The target was a DUF1330 domain-containing protein.

Target sequence: MMPYLLPTPEQFKQLMAQGYKGPIVMVNLLKFKPDGGAESYRKYYEATKKLMEGKGINRVVYRGKGLMPVIGEEEWDEIALYEYDSIEAFIHMNRNKEYQAVVPYRTEALLDSRLYCTIPKE

Starting antibody Fv, its heavy (HC) and light (LC) chains each numbered sequentially: VH: QVQLLQGGAGLLKPSETLSLTCAVYGGSVSGYSWSWIRQPPGKGLEWIGEIFFFGVTIYNPSLESRISISVDTSKNQVFLRVRFVTAADTAVYFCSGAKREPGSVDPIDIWGQGTMVTVSS VL: DIVMTQSPLSLPVTPGEPASISCRSSQSLLLLSGKSGLVWYLQKPGQAPHLLIYLGSNRASGVPGRFSGSGSGTDFTLKISRVEVEDVGVYYCMQDLDLPLTFGQGTKLEIK

In silico complex, binder last:
């Protein structure tokens, strides 16, 4: 298995170099470890929610329990969409020391993940 | 007690790659976050970047295109590379470490002795 | 980046007298715990910096009791109740809230 749990330095650098200035939606696909994964992810989720409380930096657009693939063969336990005020807001969160301290709860929760940055389609 | 011993080349020409090492004694590189910090002669301190104990690296945006920080667990060492150096990179370079646990924000409290790096003009 | 501003930048003192160094951040350094991500270092001549105070007010292990840190949010003070000759060096505040970590300009404490 080739897990994707963290952005690479190159991907993060490329994201920082985007010229788009508006809001973004981060698309999360999550595959939990069977023993304790969901609980560890909940710790991560609650801690990050608290860090962003009142700032409008991150807003939950949708969280769904994965049911089944309708096209393709990949299976995901949760699919979640989080809106950020900007790419810069997402980057700032990632540079916060309190956020970095809770990242291990996410990496220990997951067998695999995808994180994809999207912009509004007009 | 964890101690840090720094090594690497001290004199460079412009455009060369700076490579520095930081050997860790009395403990494992694992479980610590490692930072590099530099100090130009007669001036203040500048944070270069950090590699967290879980492997994520974050660099000072002013240097990000040119630097890499890595850990070699088999050698128990921390590394810094700075590409395409100029005279502005002349400084004493320190490696430093902070004990990390999930959910904890502990201070940097371990420092190497520093390595003077001079980039000729 | 969070800008850290120290004052004074030069602090001549007589041994036995108190000293006080101010540090101001461009943004609040409050953590969820209610402590502040503010650190004080002393760099003695020819040495690497060493930790004095963390979380705004916590003394590091082995640091003499004459050193104390106070303040919260954006305004911080390091006090030395009675300066000793061994306290000579450059004092730096550093914020440990957001990356990149940033330092104040330094305060050089020296004996008159």

All structures and binding changes described here were predicted computationally, not observed.

## Variant 1

HC p.Phe53Pro, p.Phe54Ile and p.Tyr59Arg replaced three aromatics. Both phenylalanines lay against target Pro104, the second also against Gln100 and Val103, while the tyrosine grazed target Arg95. Following these replacements, the complex showed severely impaired predicted binding. No reliable pose emerged, so lost aromatic packing was only a plausible cause.

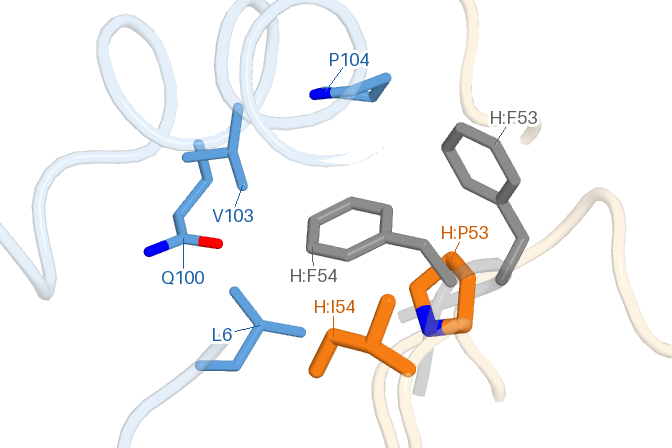
HC p.Phe53Pro and p.Phe54Ile (old side chains gray, new orange) with target Gln100, Val103 and Pro104 (blue). In every panel, a dashed line is a polar contact in that particular model; some don't hold up in repeat predictions, and the text doesn't count them.

## Variant 2

HC p.Gly103Lys changed a glycine whose backbone hydrogen-bonded to that of target Ala101. Relative to the reference, still the starting design, it seemed to strongly disfavor complex formation in the model. The lysine rested on target Tyr105, but the backbone bond was gone, suggesting that this close approach suited glycine.

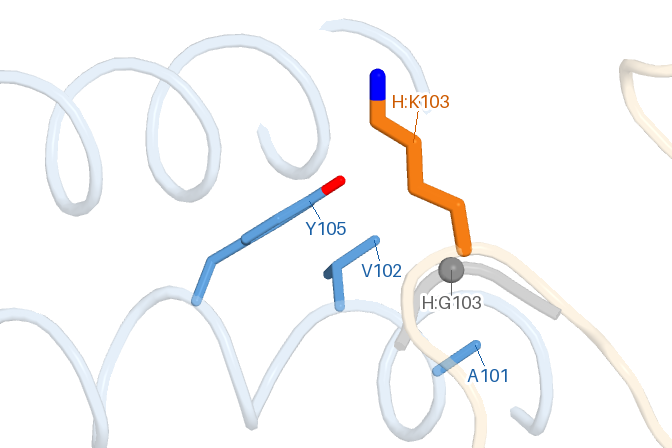
HC p.Gly103Lys with target Ala101, Val102 and Tyr105.

## Variant 3

HC p.Phe53Arg removed a ring from target Pro104, and LC p.Leu97Ser altered a residue bonded backbone to backbone with target Lys97. Predicted binding after these replacements deteriorated sharply. The binder could not be placed with confidence, and neither replacement could be singled out.

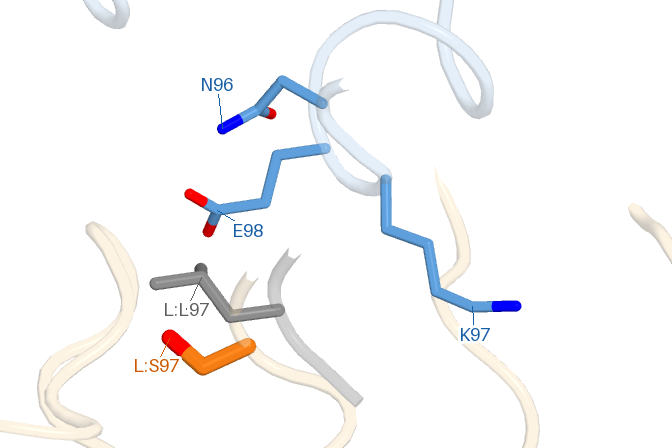
LC p.Leu97Ser with target Asn96, Lys97 and Glu98.

## Variant 4

HC p.Phe52Asn came with LC p.Leu31Asn and p.Asp98Gln. The original residues contacted target Gln100, Glu98 and Asn96, respectively. Relative to the reference, the combination made the Fv a poorer predicted binder. LC Gln98 hydrogen-bonded to target His92 and LC Asn31 stayed on target Glu98, but HC Asn52 left target Gln100, and LC Asp96 lost its salt bridge to target Lys97. The losses probably outweighed the gains.

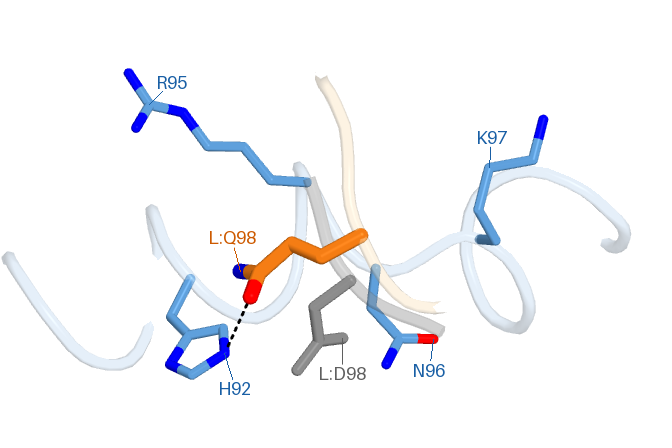
LC p.Asp98Gln with target His92, Arg95 and Asn96.

## Variant 5

HC p.Arg100Asp reversed a positive charge lying close to target Lys97. Following this replacement, the complex showed improved predicted binding, and the variant became the reference. The aspartate made no persistent contact, so the likely benefit was relief of charge repulsion. HC Thr57 and Tyr59 also settled against target Pro9.

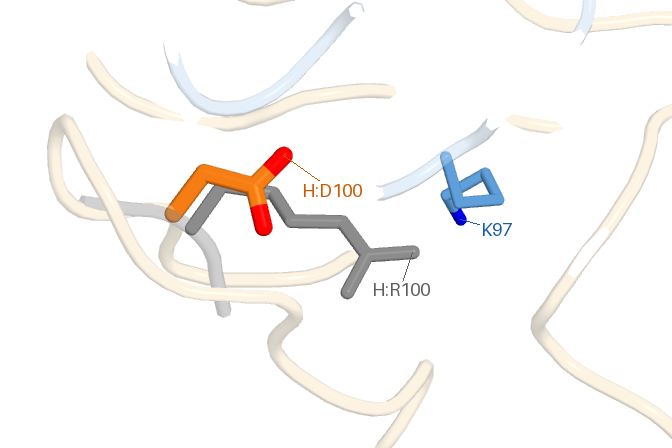
HC p.Arg100Asp with target Lys97.

## Variant 6

HC p.Phe52Ser removed a ring that now lay against target Lys97 and Gln100. Relative to the reference, it seemed to greatly disfavor the modelled complex. Serine found no lasting partner, and HC Thr57 left target Pro9. Like asparagine earlier, it was probably too small and polar to replace the ring.

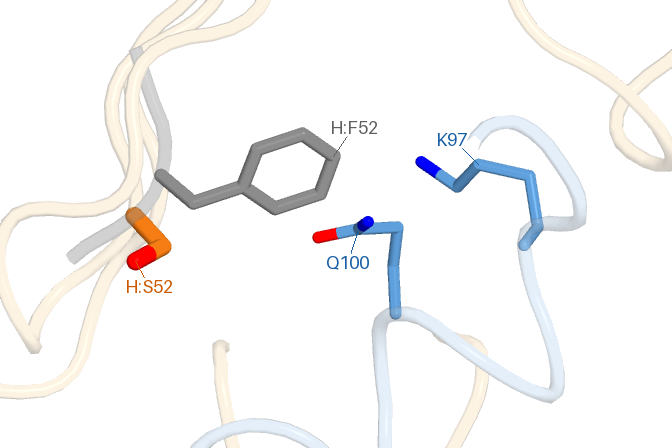
HC p.Phe52Ser with target Lys97 and Gln100.

## Variant 7

HC p.Pro102Gly replaced a proline nestled against target Pro104 and Tyr105, with a backbone hydrogen bond to the latter. Computed binding deteriorated markedly. There was no dependable pose to inspect, but glycine would be expected to remove packing surface and loosen the loop.

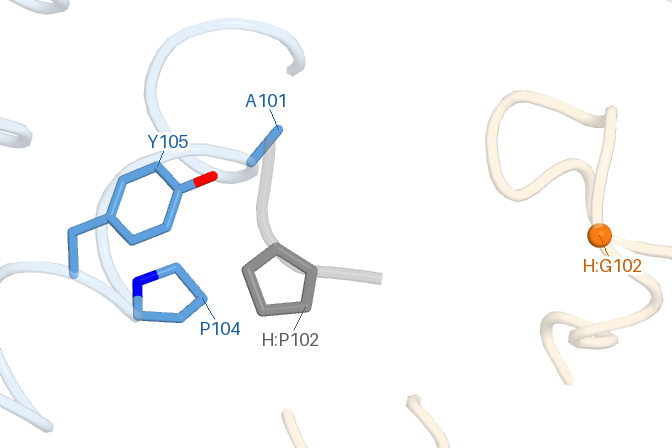
HC p.Pro102Gly, superposed on the reference pose, with target Ala101, Pro104 and Tyr105.

## Variant 8

HC p.Phe54His was paired with LC p.Leu32Thr. The phenylalanine covered target Gln100, Val103 and Pro104; the leucine touched target Lys50 and Leu51, its backbone bonding to Glu98. Relative to the reference, the pair made the Fv a better predicted binder, and both were carried forward.

Histidine preserved the ring's packing and added a hydrogen bond to target Gln100. Threonine kept the backbone bond and target Leu51 contact, adding a side-chain bond to target Glu98. Either new bond may have helped.

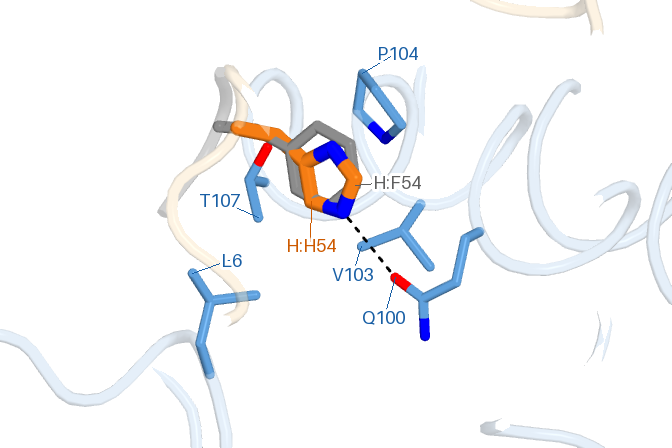
HC p.Phe54His with target Gln100, Val103 and Pro104.

## Variant 9

LC p.Asp98Phe replaced an aspartate hydrogen-bonded to target Asn96. Following this replacement, the complex showed greatly impaired predicted binding. With no trustworthy pose, the contacts offered no explanation.

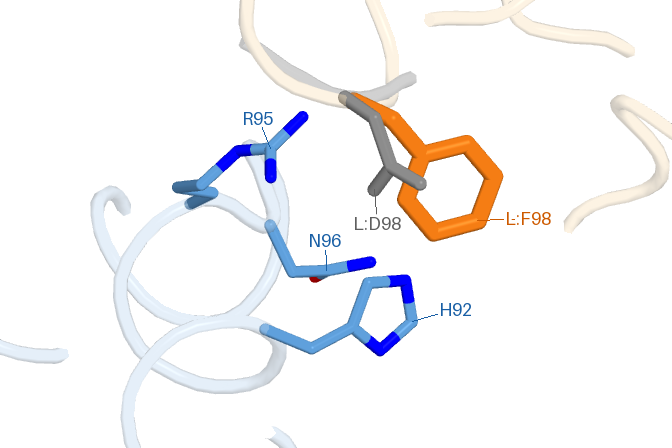
LC p.Asp98Phe, superposed on the reference pose, with target His92, Arg95 and Asn96.

## Variant 10

LC p.Asp96Asn and p.Leu97Arg changed residues holding target Lys97 by a salt bridge and a backbone bond, respectively. Relative to the reference, they seemed to leave modelled complex formation essentially unaffected, and were not kept. Asparagine hydrogen-bonded to the lysine, the backbone bond survived, and HC Glu50 took over the salt bridge, perhaps compensating.

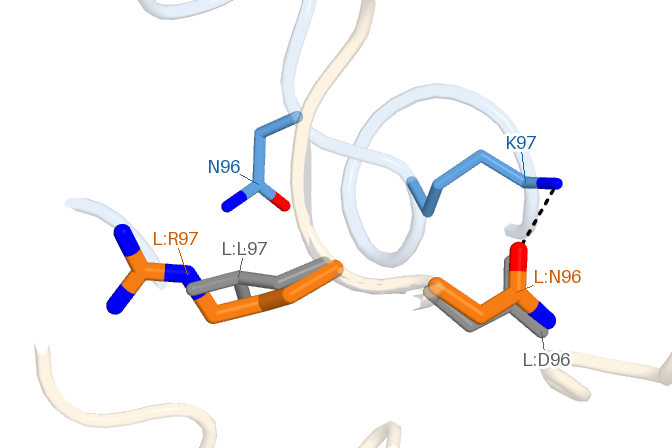
LC p.Asp96Asn and p.Leu97Arg with target Asn96 and Lys97.

## Variant 11

HC p.Gly103Tyr and p.Val105Tyr accompanied LC p.Thr32Ser. On the target, the glycine bonded to Ala101, the valine touched Lys97 and Glu98, and the threonine engaged Leu51 and Glu98. Predicted binding after these replacements deteriorated steeply.

Their hydrogen bonds survived, but serine lost the threonine's packing and HC Tyr105 missed target Glu98. HC Tyr103 met target Tyr105 in place of HC Pro102, suggesting a crowded loop.

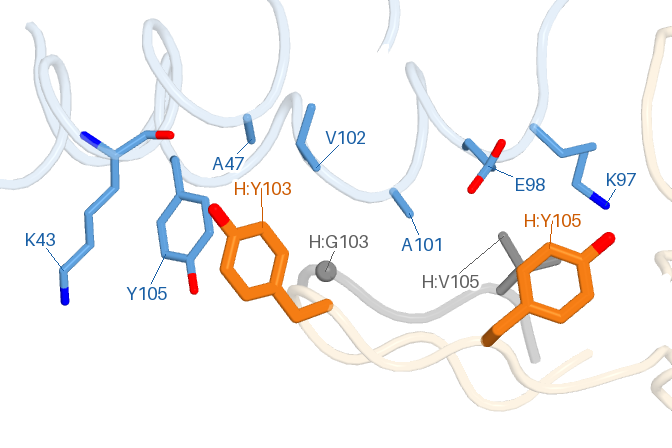
HC p.Gly103Tyr and p.Val105Tyr with target Lys97, Glu98, Ala101 and Tyr105.

## Variant 12

HC p.Val105Leu enlarged the valine on target Lys97 and Glu98, while LC p.Leu97Arg again changed that lysine's backbone partner. Relative to the reference, they made the Fv a roughly equivalent predicted binder, and were dropped. The backbone bond persisted, but HC Leu105 touched only the lysine. A regained HC Glu50 salt bridge may have offset contacts lost by HC Phe53 and LC Asp98.

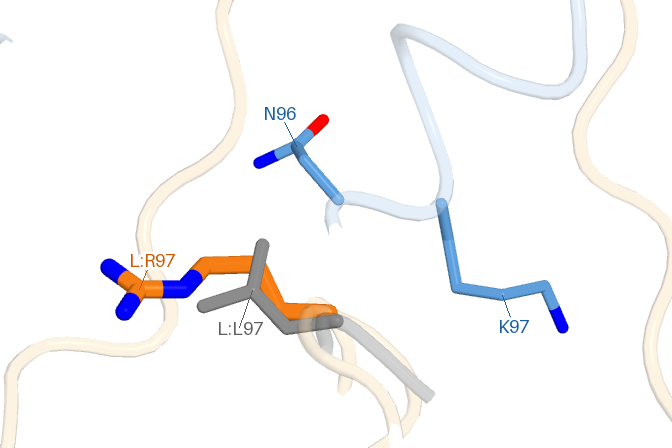
LC p.Leu97Arg with target Asn96 and Lys97.

## Variant 13

HC p.Glu101Thr changed a residue that only brushed target Ala101, alongside HC p.Val105Leu over target Lys97 and Glu98. Computed binding remained comparable, and the reference stood. Threonine stayed peripheral and leucine again held the lysine, which probably limited the effect.

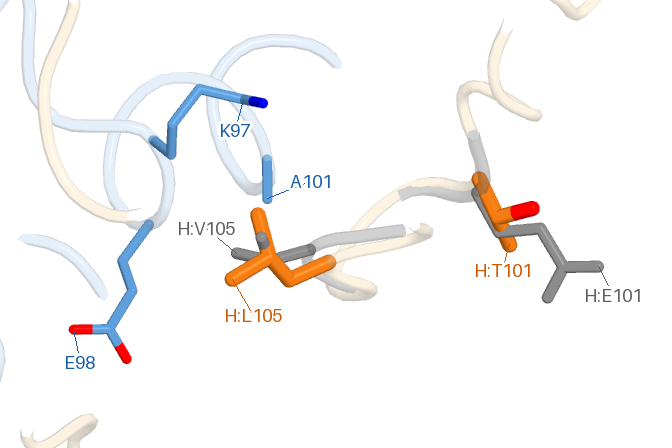
HC p.Glu101Thr and p.Val105Leu with target Lys97, Glu98 and Ala101.

## Variant 14

HC p.Val56Gln and p.Thr57Ile joined LC p.Asp98Phe. The old residues contacted target Leu6, Pro9 and Asn96, respectively. Following these replacements, the complex showed improved predicted binding, and all three entered the reference.

Glutamine lay along target Leu6 and Pro7 and hydrogen-bonded to Gln100, isoleucine stayed on target Pro9, and phenylalanine covered target His92 and Asn96. Since the LC replacement had fared badly alone, the HC pair presumably supplied anchoring that accommodated the ring.

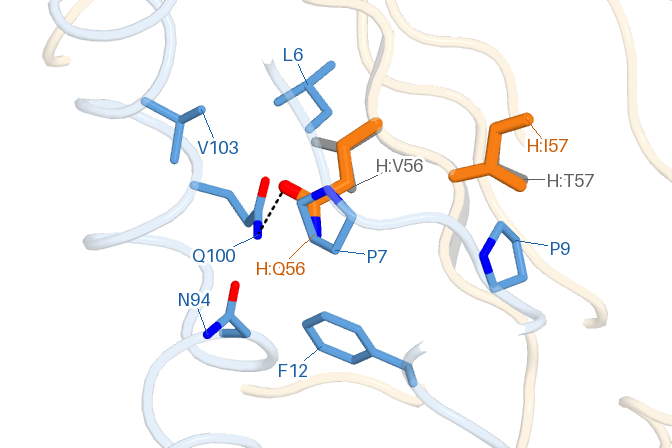
HC p.Val56Gln and p.Thr57Ile with target Leu6, Pro7, Pro9 and Gln100.

## Variant 15

HC p.Gly55Ile and p.Tyr59Val came with LC p.Leu97Glu. On the target, the glycine skimmed Leu6, the tyrosine touched Pro9 and made a backbone bond to Arg95, and the leucine's backbone held Lys97. Relative to the reference, the set seemed to strongly disfavor predicted complex formation, and was discarded.

Isoleucine reached target Leu6 and Thr107, but neighboring HC His54 lost target Leu6 and Gln100. Valine made no stable contact, and glutamate sat near the like-charged target Glu98. Any of these could have contributed.

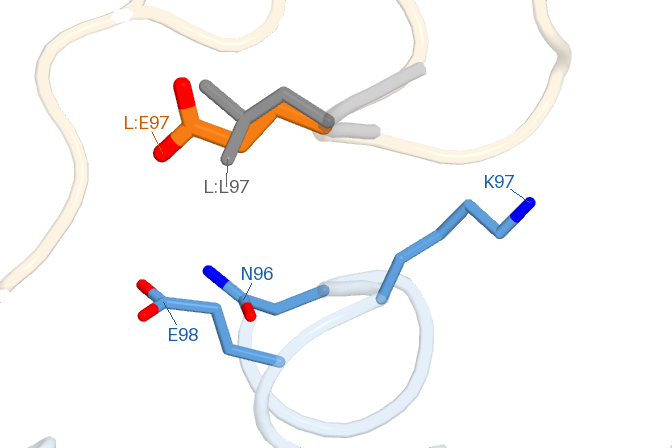
LC p.Leu97Glu with target Asn96, Lys97 and Glu98.

## What the predictions favored

Variant 14 was best overall, with far better predicted binding than the start. It carried HC p.Phe54His, p.Val56Gln, p.Thr57Ile and p.Arg100Asp, plus LC p.Leu32Thr and p.Asp98Phe.

Final sequence: VH: QVQLLQGGAGLLKPSETLSLTCAVYGGSVSGYSWSWIRQPPGKGLEWIGEIFFHGQIIYNPSLESRISISVDTSKNQVFLRVRFVTAADTAVYFCSGAKDEPGSVDPIDIWGQGTMVTVSS VL: DIVMTQSPLSLPVTPGEPASISCRSSQSLLLTSGKSGLVWYLQKPGQAPHLLIYLGSNRASGVPGRFSGSGSGTDFTLKISRVEVEDVGVYYCMQDLFLPLTFGQGTKLEIK

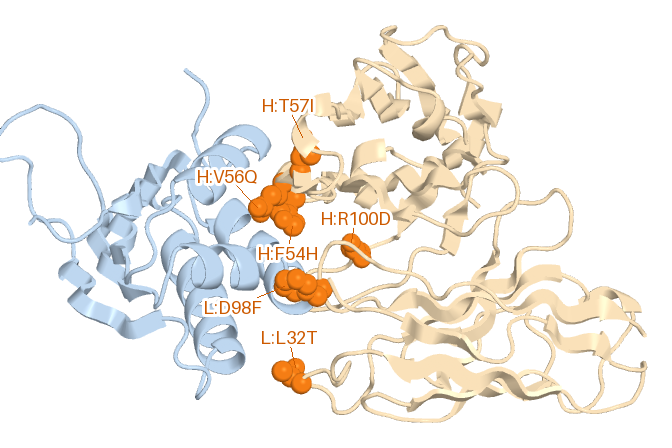
The final complex, with the target pale blue, the binder pale orange and side chains differing from the start as orange spheres.

The predictions favored acidic or hydrogen-bonding partners for target Lys97, as at LC 96, and no positive charge at HC 100. Along target Gln100 to Tyr105, they favored rings at HC 52 and probably HC 53 and 54, with HC Pro102, HC Gly103 and a modest aliphatic residue at HC 105.

Side chains that added hydrogen bonds to target Gln100 or Glu98 while preserving packing (HC His54, HC Gln56 and LC Thr32) were favored, though only tested in combinations. HC Ile57 and Tyr59 offered nonpolar surface to target Pro9, and LC Phe98 was favored only alongside HC Gln56 and Ile57. The predictions argued against shrinking HC Phe52 or Pro102, enlarging HC Gly103 and, more tentatively, placing an acid beside target Glu98.